Engineer: A phenylalanine on one helix of the target, a glutathione transferase from Oppiella nova, sits among the aromatic rings of our 64-residue minibinder.

The target sequence is MSVPTLGYYKVRAFAQPSRLLLKYTGTPFTDKYYEFGSTPETLRDHWYKEKFTLGLDFPNVPYYIDANVKLTQSIAILRYLGRKHGLVARDETGLVRQDLVEQQLFDYRTGFLQTVFNKEGFEANKKKFIAETLPQWLDQLSKFLGSDQWLTGKTLTYVDFLGYEVLDWFRLFSPETIKKYNNLVQYLDRFENLPQIKAYMKSNEFISWPLFGPVVQWGYKK

The starting binder is GLEDMTVDQLIAKADRLVDAVKDKKLRRALHKGHFNLVGFDPDKVNEDGIRRFIRIVQRIVARQ

The predicted pose of the binder on its target:
Amino acid sequence: MSVPTLGYYKVRAFAQPSRLLLKYTGTPFTDKYYEFGSTPETLRDHWYKEKFTLGLDFPNVPYYIDANVKLTQSIAILRYLGRKHGLVARDETGLVRQDLVEQQLFDYRTGFLQTVFNKEGFEANKKKFIAETLPQWLDQLSKFLGSDQWLTGKTLTYVDFLGYEVLDWFRLFSPETIKKYNNLVQYLDRFENLPQIKAYMKSNEFISWPLFGPVVQWGYKK
Amino acid sequence: GLEDMTVDQLIAKADRLVDAVKDKKLRRALHKGHFNLVGFDPDKVNEDGIRRFIRIVQRIVARQ
Repeated sequence: MSVPTLGYYKVRAFAQPSRLLLKYTGTPFTDKYYEFGSTPETLRDHWYKEKFTLGLDFPNVPYYIDANVKLTQSIAILRYLGRKHGLVARDETGLVRQDLVEQQLFDYRTGFLQTVFNKEGFEANKKKFIAETLPQWLDQLSKFLGSDQWLTGKTLTYVDFLGYEVLDWFRLFSPETIKKYNNLVQYLDRFENLPQIKAYMKSNEFISWPLFGPVVQWGYKK
Repeated sequence: GLEDMTVDQLIAKADRLVDAVKDKKLRRALHKGHFNLVGFDPDKVNEDGIRRFIRIVQRIVARQ
């Protein structure tokens, strides 16, 4: 098979930054979808039928397979694709920013998922997150971006694909909060207006929703 | 029994047992404990940990 495969569920979540990067670079690939089972007990049965047969060192989804590598871990995949396609910082200042913001975006992703997966008291937790946590996170990220076009400075790198996705989750969760941060709104618009991204988002291949699988309190059902 | 269940069956069983706990403070603590064992990636779950958790919650539900 000469075409890469990205395997995941048909949701955005951990695979979407890599899909966006592959589409941005014009890389042909198979976006292979696993389906969620209809009950909590069978939720991952479709994935489990293949989990141990793909030759993955650490079996999980998302996974990425091309002629040279078989990878799991969403950030490892994104870093590999970044290097492969030259979407990496090239000087020490950019590398420091890239490493730092990658880890901070990972923390934002983790904290957001903890909020939307926790079924006990979700509505109160949502209100508290929007009132307290999200403004703090967006203020800090807005100051980090400053007047730069991209998170590492003047050039787009793999961290911007993660940054876009996580920020879009926040925008969908609380549009009123994100709009207070003009440069973050402009950043989201800038990313969406990249020609290949714009074309992808208009295509029938683009997954705009759901964000996450069916067990979340928010991000699956409209 | 619990040793024959898949990870998804264990997660679902634990969730239903915690939902049956009547005391609201205890139920909230148990849901947090369950989430801490499972997180959002069940492929990284310690299945023995979930089995022990289930046995604990079973005893709680049985006594109420």

How do they meet?

Analyst: That residue is the target's Phe117, part of a largely nonpolar patch touched by binder Phe35 and Phe40. Nearby, target Glu41, Arg44, Lys51 and Lys119 form salt bridges with the binder. All structures and binding effects here are computed estimates, untested by experiment. Each trial mutates the best binder so far, the baseline, and is compared with it.

Engineer: Does aspartate 41 to leucine disrupt association with the target?

Analyst: Yes, association is predicted to suffer. In the binder's loop, Asp41 hydrogen bonds to target Asn60, which leucine's side chain cannot do. That may be the cost, though the variant has no reliable pose to inspect. The baseline stays.

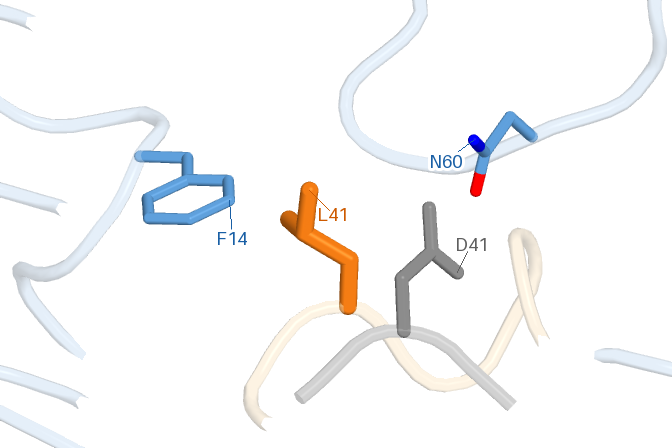
Aspartate 41 to leucine near target Phe14 and Asn60, with the old side chain gray, the new one orange and target residues blue. Dashes in these pictures mark polar contacts in a single prediction; the text goes by what most predictions agree on, which may be fewer bonds.

Engineer: What would you expect aspartate 43 to lysine to do to binding?

Analyst: Probably weaken it, so it is dropped. This loop aspartate pairs with target Lys51, hydrogen bonds to target Tyr48 and rests against target Asn60. The variant's placement is uncertain, but putting a positive charge beside Lys51 plausibly turns attraction into repulsion.

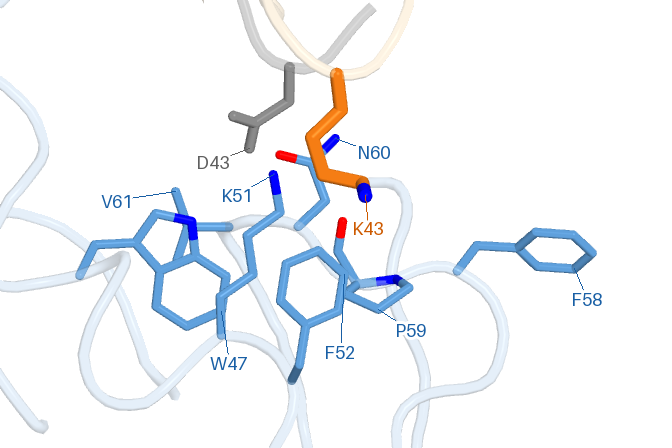
Aspartate 43 to lysine, with target Lys51, Pro59 and Asn60.

Engineer: Is binding preserved with aspartate 8 to threonine, alanine 12 to lysine and arginine 28 to methionine together?

Analyst: No, predicted binding is reduced, and the baseline holds. On the binder's first helix, Asp8 grips target Arg44 by a salt bridge and a backbone hydrogen bond, while little Ala12 fits against target Pro40 and Glu41. Arg28, on the second helix, touches target Glu120. Lost charges or crowding could be responsible, but no dependable pose emerges and the mutations cannot be separated.

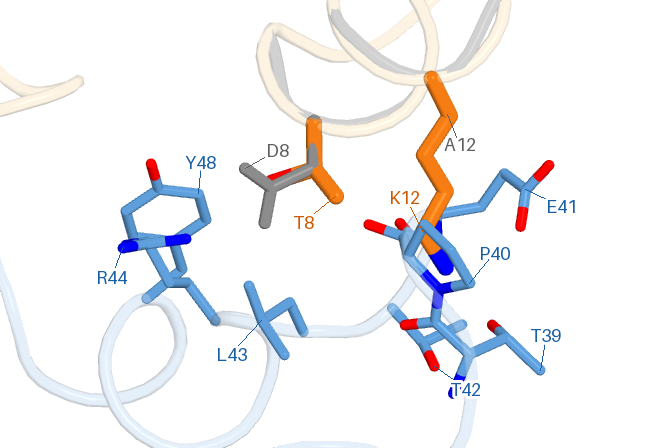
Aspartate 8 to threonine and alanine 12 to lysine, overlaid on the earlier pose near target Pro40, Glu41 and Arg44.

Engineer: Comment on whether arginine 28 to lysine, glutamate 47 to leucine and glycine 49 to asparagine favour binding.

Analyst: Together they favour it in the model and become the baseline. Lys28 keeps arginine's charge and its contact with target Glu120. Binder positions 47 and 49, on the third helix, have no lasting target contact before or after, so the contacts do not explain the gain.

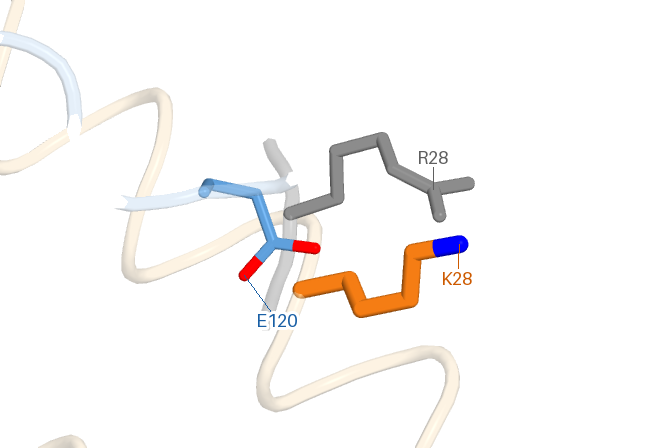
Arginine 28 to lysine beside target Glu120.

Engineer: After glutamine 58 to glutamate, does binding go down?

Analyst: No, it is predicted to stay about level. Neither side chain engages the target from this spot on the third helix, so the added charge seems to matter little. Gln58 stays.

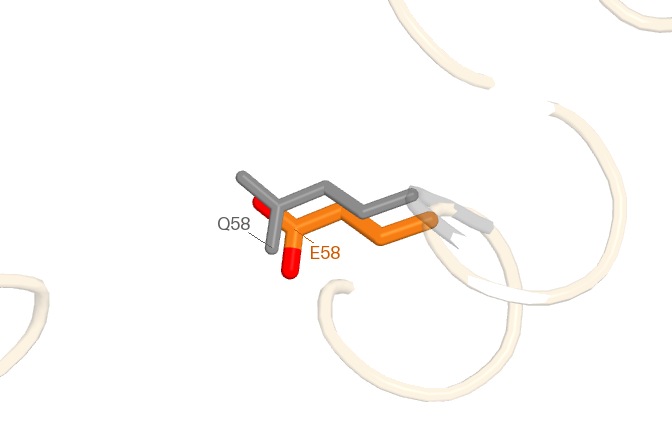
Glutamine 58 to glutamate, with no target residue close enough to draw.

Engineer: Do phenylalanine 35 to asparagine, phenylalanine 40 to serine and proline 42 to threonine disrupt association?

Analyst: Yes, severely, by prediction, and they are discarded. From the second helix, binder Phe35 covers target Gln114, Phe117 and Asn118. In the loop, binder Phe40 meets target Phe14, Thr110, Leu113 and Phe117, and binder Pro42 leans on target Arg44. The variant finds no convincing pose. Small polar groups presumably cannot replace that nonpolar surface, though the blame cannot be divided.

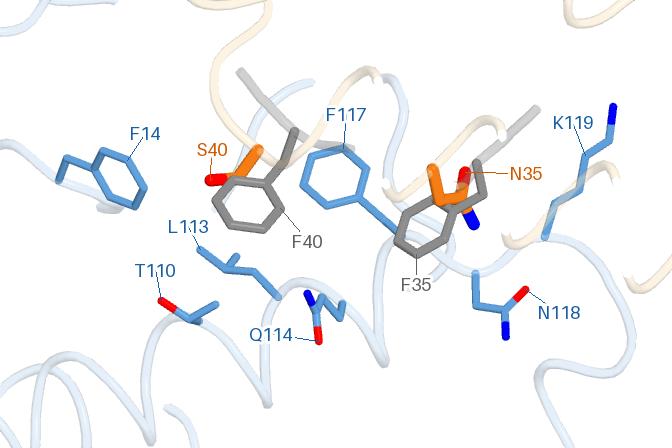
Phenylalanine 40 to serine and phenylalanine 35 to asparagine, with target Phe14, Leu113, Gln114 and Phe117.

Engineer: What should aspartate 19 to tyrosine do to binding strength?

Analyst: Probably lower it. Asp19, on the first helix, forms a salt bridge with target Lys119, whereas tyrosine only grazes that residue. The ring apparently cannot make up for the missing charge, so Asp19 remains.

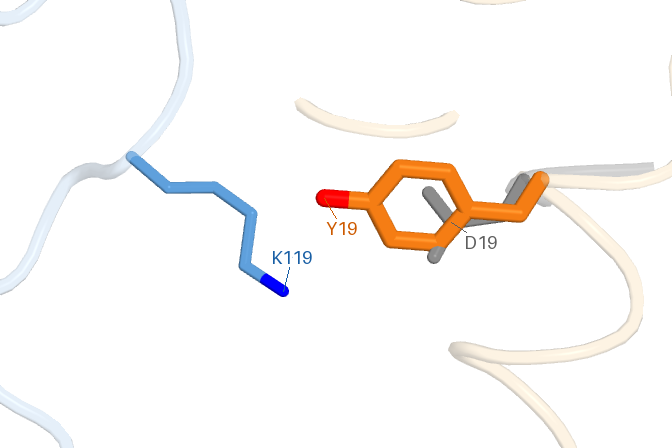
Aspartate 19 to tyrosine beside target Lys119.

Engineer: Is binding preserved with aspartate 41 to leucine on the present baseline?

Analyst: Preserved and improved, the model says, making this the new baseline. Here Asp41 only brushes target Asn60. Leucine settles against target Phe14, and binder Phe40 gains contact with target Gln114. The same mutation hurts the starting design, perhaps because there it sacrifices a hydrogen bond. With that bond already gone, nonpolar packing may come cheaply.

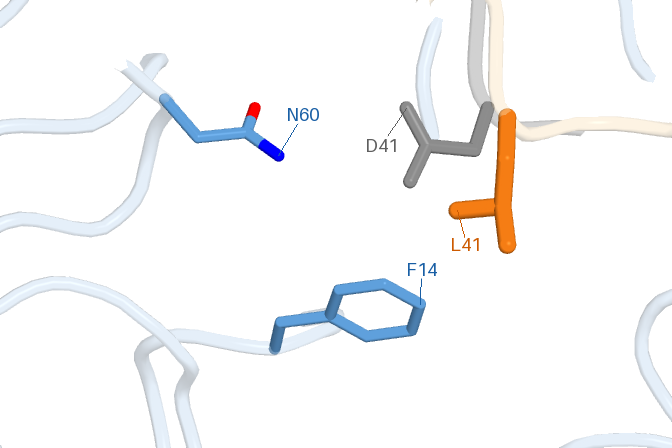
Aspartate 41 to leucine, with target Phe14 and Asn60.

Engineer: Does phenylalanine 35 to tyrosine favour or disfavour binding?

Analyst: It disfavours predicted binding, so Phe35 stays. Tyrosine keeps the contacts with target Gln114, Phe117 and Asn118 and adds a hydrogen bond to the Gln114 backbone. The contacts therefore show no reason for the loss, though removing water from the hydroxyl might cost more than the bond returns.

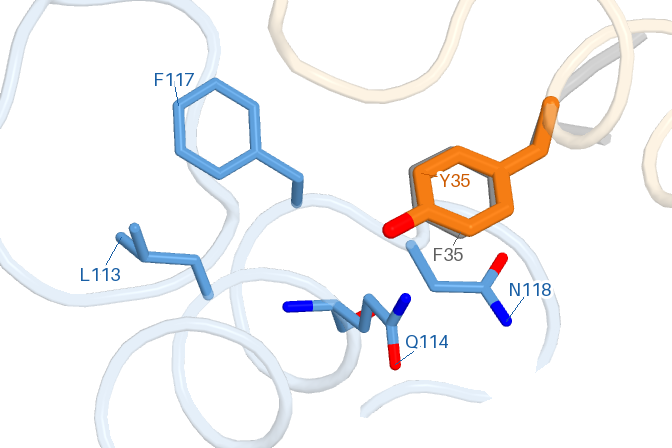
Phenylalanine 35 to tyrosine against target Gln114, Phe117 and Asn118.

Engineer: With arginine 16 to glutamine, does binding drop?

Analyst: Yes, a drop is predicted. Arg16, on the first helix, makes a salt bridge with target Glu41. Glutamine still hydrogen bonds there, but a neutral partner probably suits the carboxylate less well. The baseline keeps arginine.

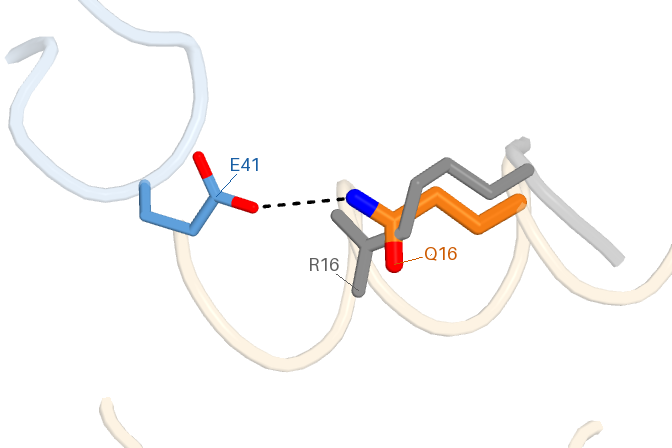
Arginine 16 to glutamine beside target Glu41.

Engineer: Does isoleucine 50 to leucine disrupt association?

Analyst: No, it promotes association in the model and joins the baseline. Neither residue holds a contact with the target, so the interface offers no explanation. Leucine generally suits helices better and might steady the binder's third helix.

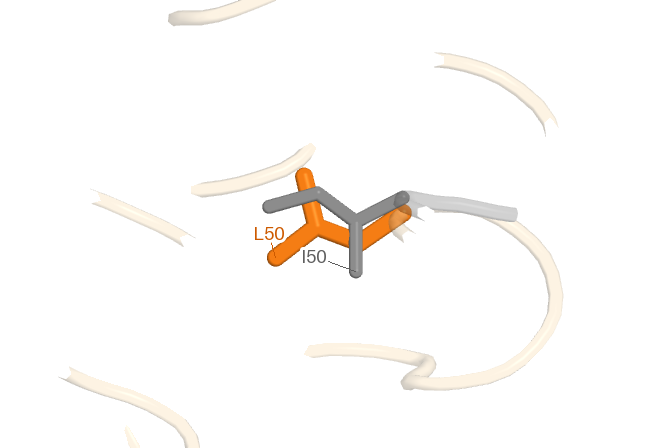
Isoleucine 50 to leucine, with no target residue near enough to show.

Engineer: What effect would you expect from arginine 16 to tyrosine?

Analyst: Probably weaker binding, so it is set aside. Tyrosine lies against target Glu41 and hydrogen bonds to it, but the salt bridge goes, as does binder His31's contact with target Glu120. Like glutamine, it suggests that the positive charge matters here.

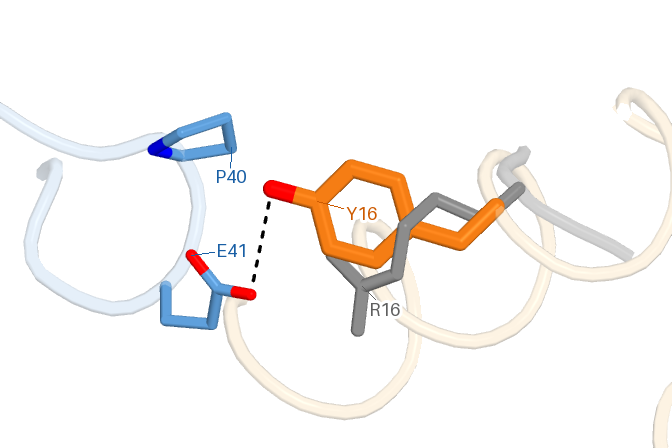
Arginine 16 to tyrosine near target Pro40 and Glu41.

Engineer: Does binding survive phenylalanine 40 to glutamate?

Analyst: No, predicted binding falls sharply, with no trustworthy pose. Binder Phe40 nestles among target Phe14, Thr110, Leu113, Gln114 and Phe117. Glutamate would remove the ring and push a charge into mostly greasy surroundings. This lone mutation points to Phe40 as an anchor, and it stays.

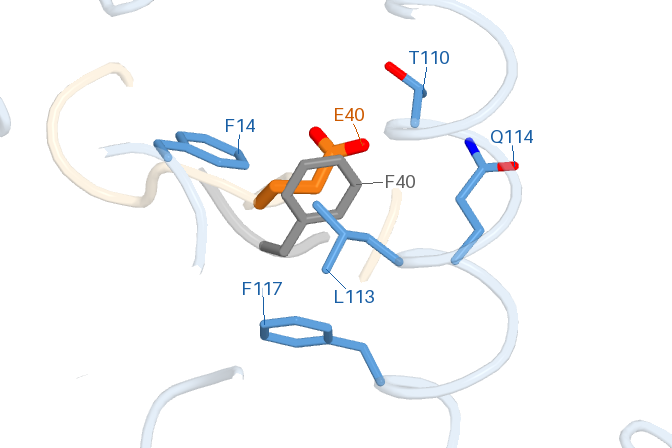
Phenylalanine 40 to glutamate among target Phe14, Thr110, Leu113, Gln114 and Phe117.

Engineer: Comment on alanine 12 to glutamine, lysine 32 to glutamate and phenylalanine 40 to tyrosine as a set.

Analyst: They strongly disfavour modelled binding and are not kept. Gln12 retains alanine's contacts, and binder position 32, on the second helix, goes from skimming target Glu120 to skimming Asn118. Tyr40 keeps target Phe117 and reaches Val215 but leaves the rest of the patch.

The binder shifts, and its Phe35, Leu41 and Pro42 lose target Asn118, Phe14 and Arg44 respectively. Binder Asp8 gains contact with target Leu43, including a backbone hydrogen bond, but nears the like charge of target Asp45. The tyrosine hydroxyl may fit poorly, though this trial does not isolate it.

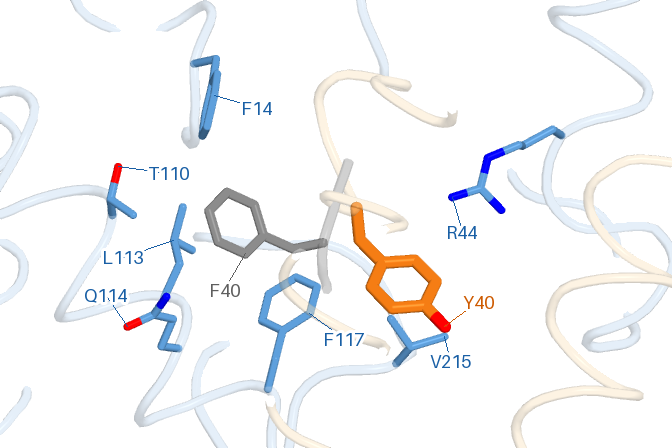
Phenylalanine 40 to tyrosine, with target Phe14, Leu113, Phe117 and Val215.

Engineer: After phenylalanine 35 to isoleucine, phenylalanine 40 to glycine and proline 42 to alanine, does binding go down?

Analyst: Yes, steeply in the prediction, so the baseline stands. Ile35 keeps the ring's partners, but Gly40 hardly reaches target Arg44 and Phe117, and Ala42 trades target Arg44 for Phe14. The pose moves, again bringing binder Asp8 to target Leu43 and Asp45, while binder His31 loses target Glu120. The vacated space at binder position 40 is a likely but unproven cause.

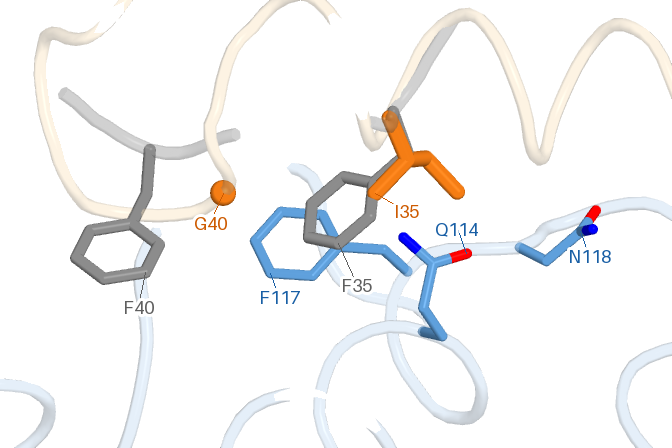
Phenylalanine 35 to isoleucine and phenylalanine 40 to glycine, with the old binder overlaid on the new pose near target Gln114, Phe117 and Asn118.

Engineer: Do glycine 1 to serine, glycine 33 to methionine and histidine 34 to asparagine disrupt association?

Analyst: No, association is predicted to improve, and all three enter the baseline. These positions, at the binder's tip and on its second helix, make no persistent target contact in either version. Replacing a flexible glycine could firm up the helix carrying Phe35, but that is conjecture.

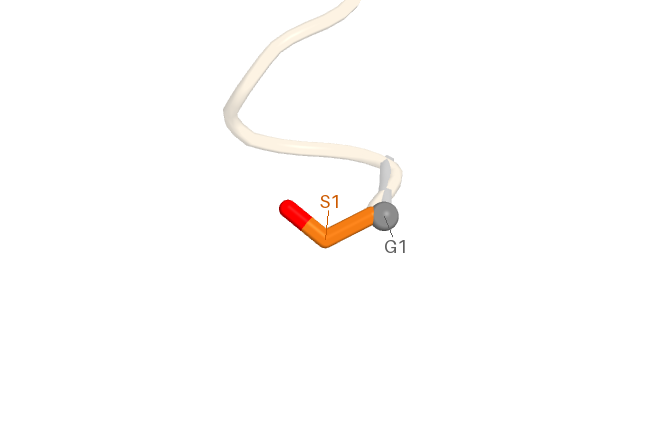
Glycine 1 to serine, with no target residue within drawing range.

Engineer: What would you expect from threonine 6 to isoleucine, aspartate 19 to lysine and phenylalanine 35 to leucine?

Analyst: Probably much weaker binding, and they are rejected. Binder Thr6, just before the first helix, only grazes target Glu41. Lys19 would face target Lys119 with a like charge, and Leu35 removes a ring from beside target Phe117. Either could hurt, but the pose is too uncertain to say.

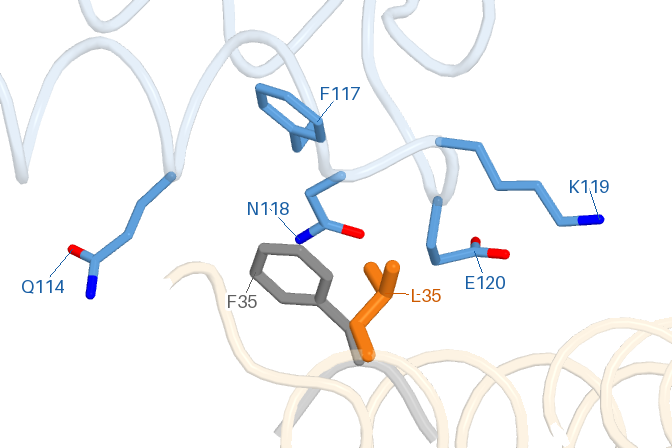
Phenylalanine 35 to leucine, overlaid on the earlier pose near target Gln114, Phe117 and Asn118.

Engineer: Is binding preserved in the aspartate 19 to valine variant?

Analyst: No, the model has it greatly reduced, with no settled pose, so Asp19 stays. Like tyrosine, valine cannot form the salt bridge to target Lys119. Its branched shape also suits helices poorly, which may explain the larger loss.

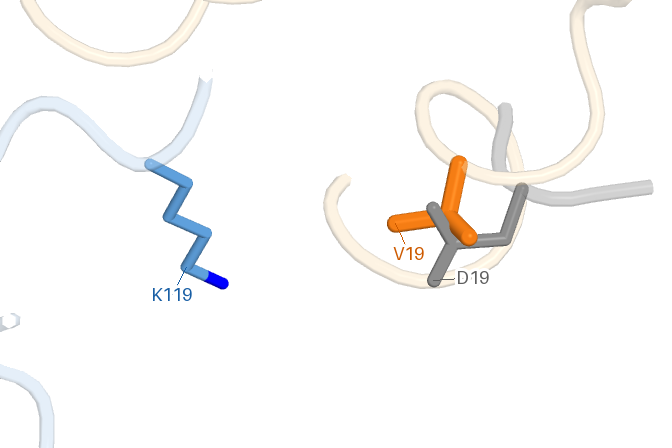
Aspartate 19 to valine beside target Lys119.

Engineer: Which design comes out best overall?

Analyst: The baseline carrying Ser1, Lys28, Met33, Asn34, Leu41, Leu47, Asn49 and Leu50, which is predicted to bind far better than the start, with a confidently modelled interface.

Its sequence is SLEDMTVDQLIAKADRLVDAVKDKKLRKALHKMNFNLVGFLPDKVNLDNLRRFIRIVQRIVARQ

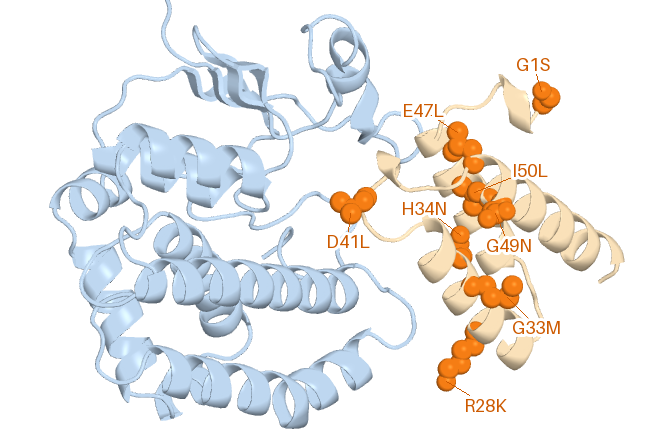
The whole final complex, with the target pale blue, the binder pale orange and side chains that differ from the start as orange spheres.

Engineer: So what does this target want from a binder?

Analyst: The predictions favour a nonpolar centre surrounded by matched charges. Binder Phe35 and Phe40 cover the patch around target Phe117, and binder Leu41 meets target Phe14, a benefit seen only once the hydrogen bond to target Asn60 has faded.

Around them, the predictions favour binder Arg16 opposite target Glu41, binder Asp19 opposite target Lys119 and binder Asp43 opposite target Lys51. Binder Asp8 also pairs with target Arg44, though it is never mutated alone. Positions away from the interface are worth varying too.

They argue against a charge at binder position 40, a hydroxyl on Phe35, and neutral or reversed replacements at the tested salt bridges, even when a hydrogen bond takes the bridge's place.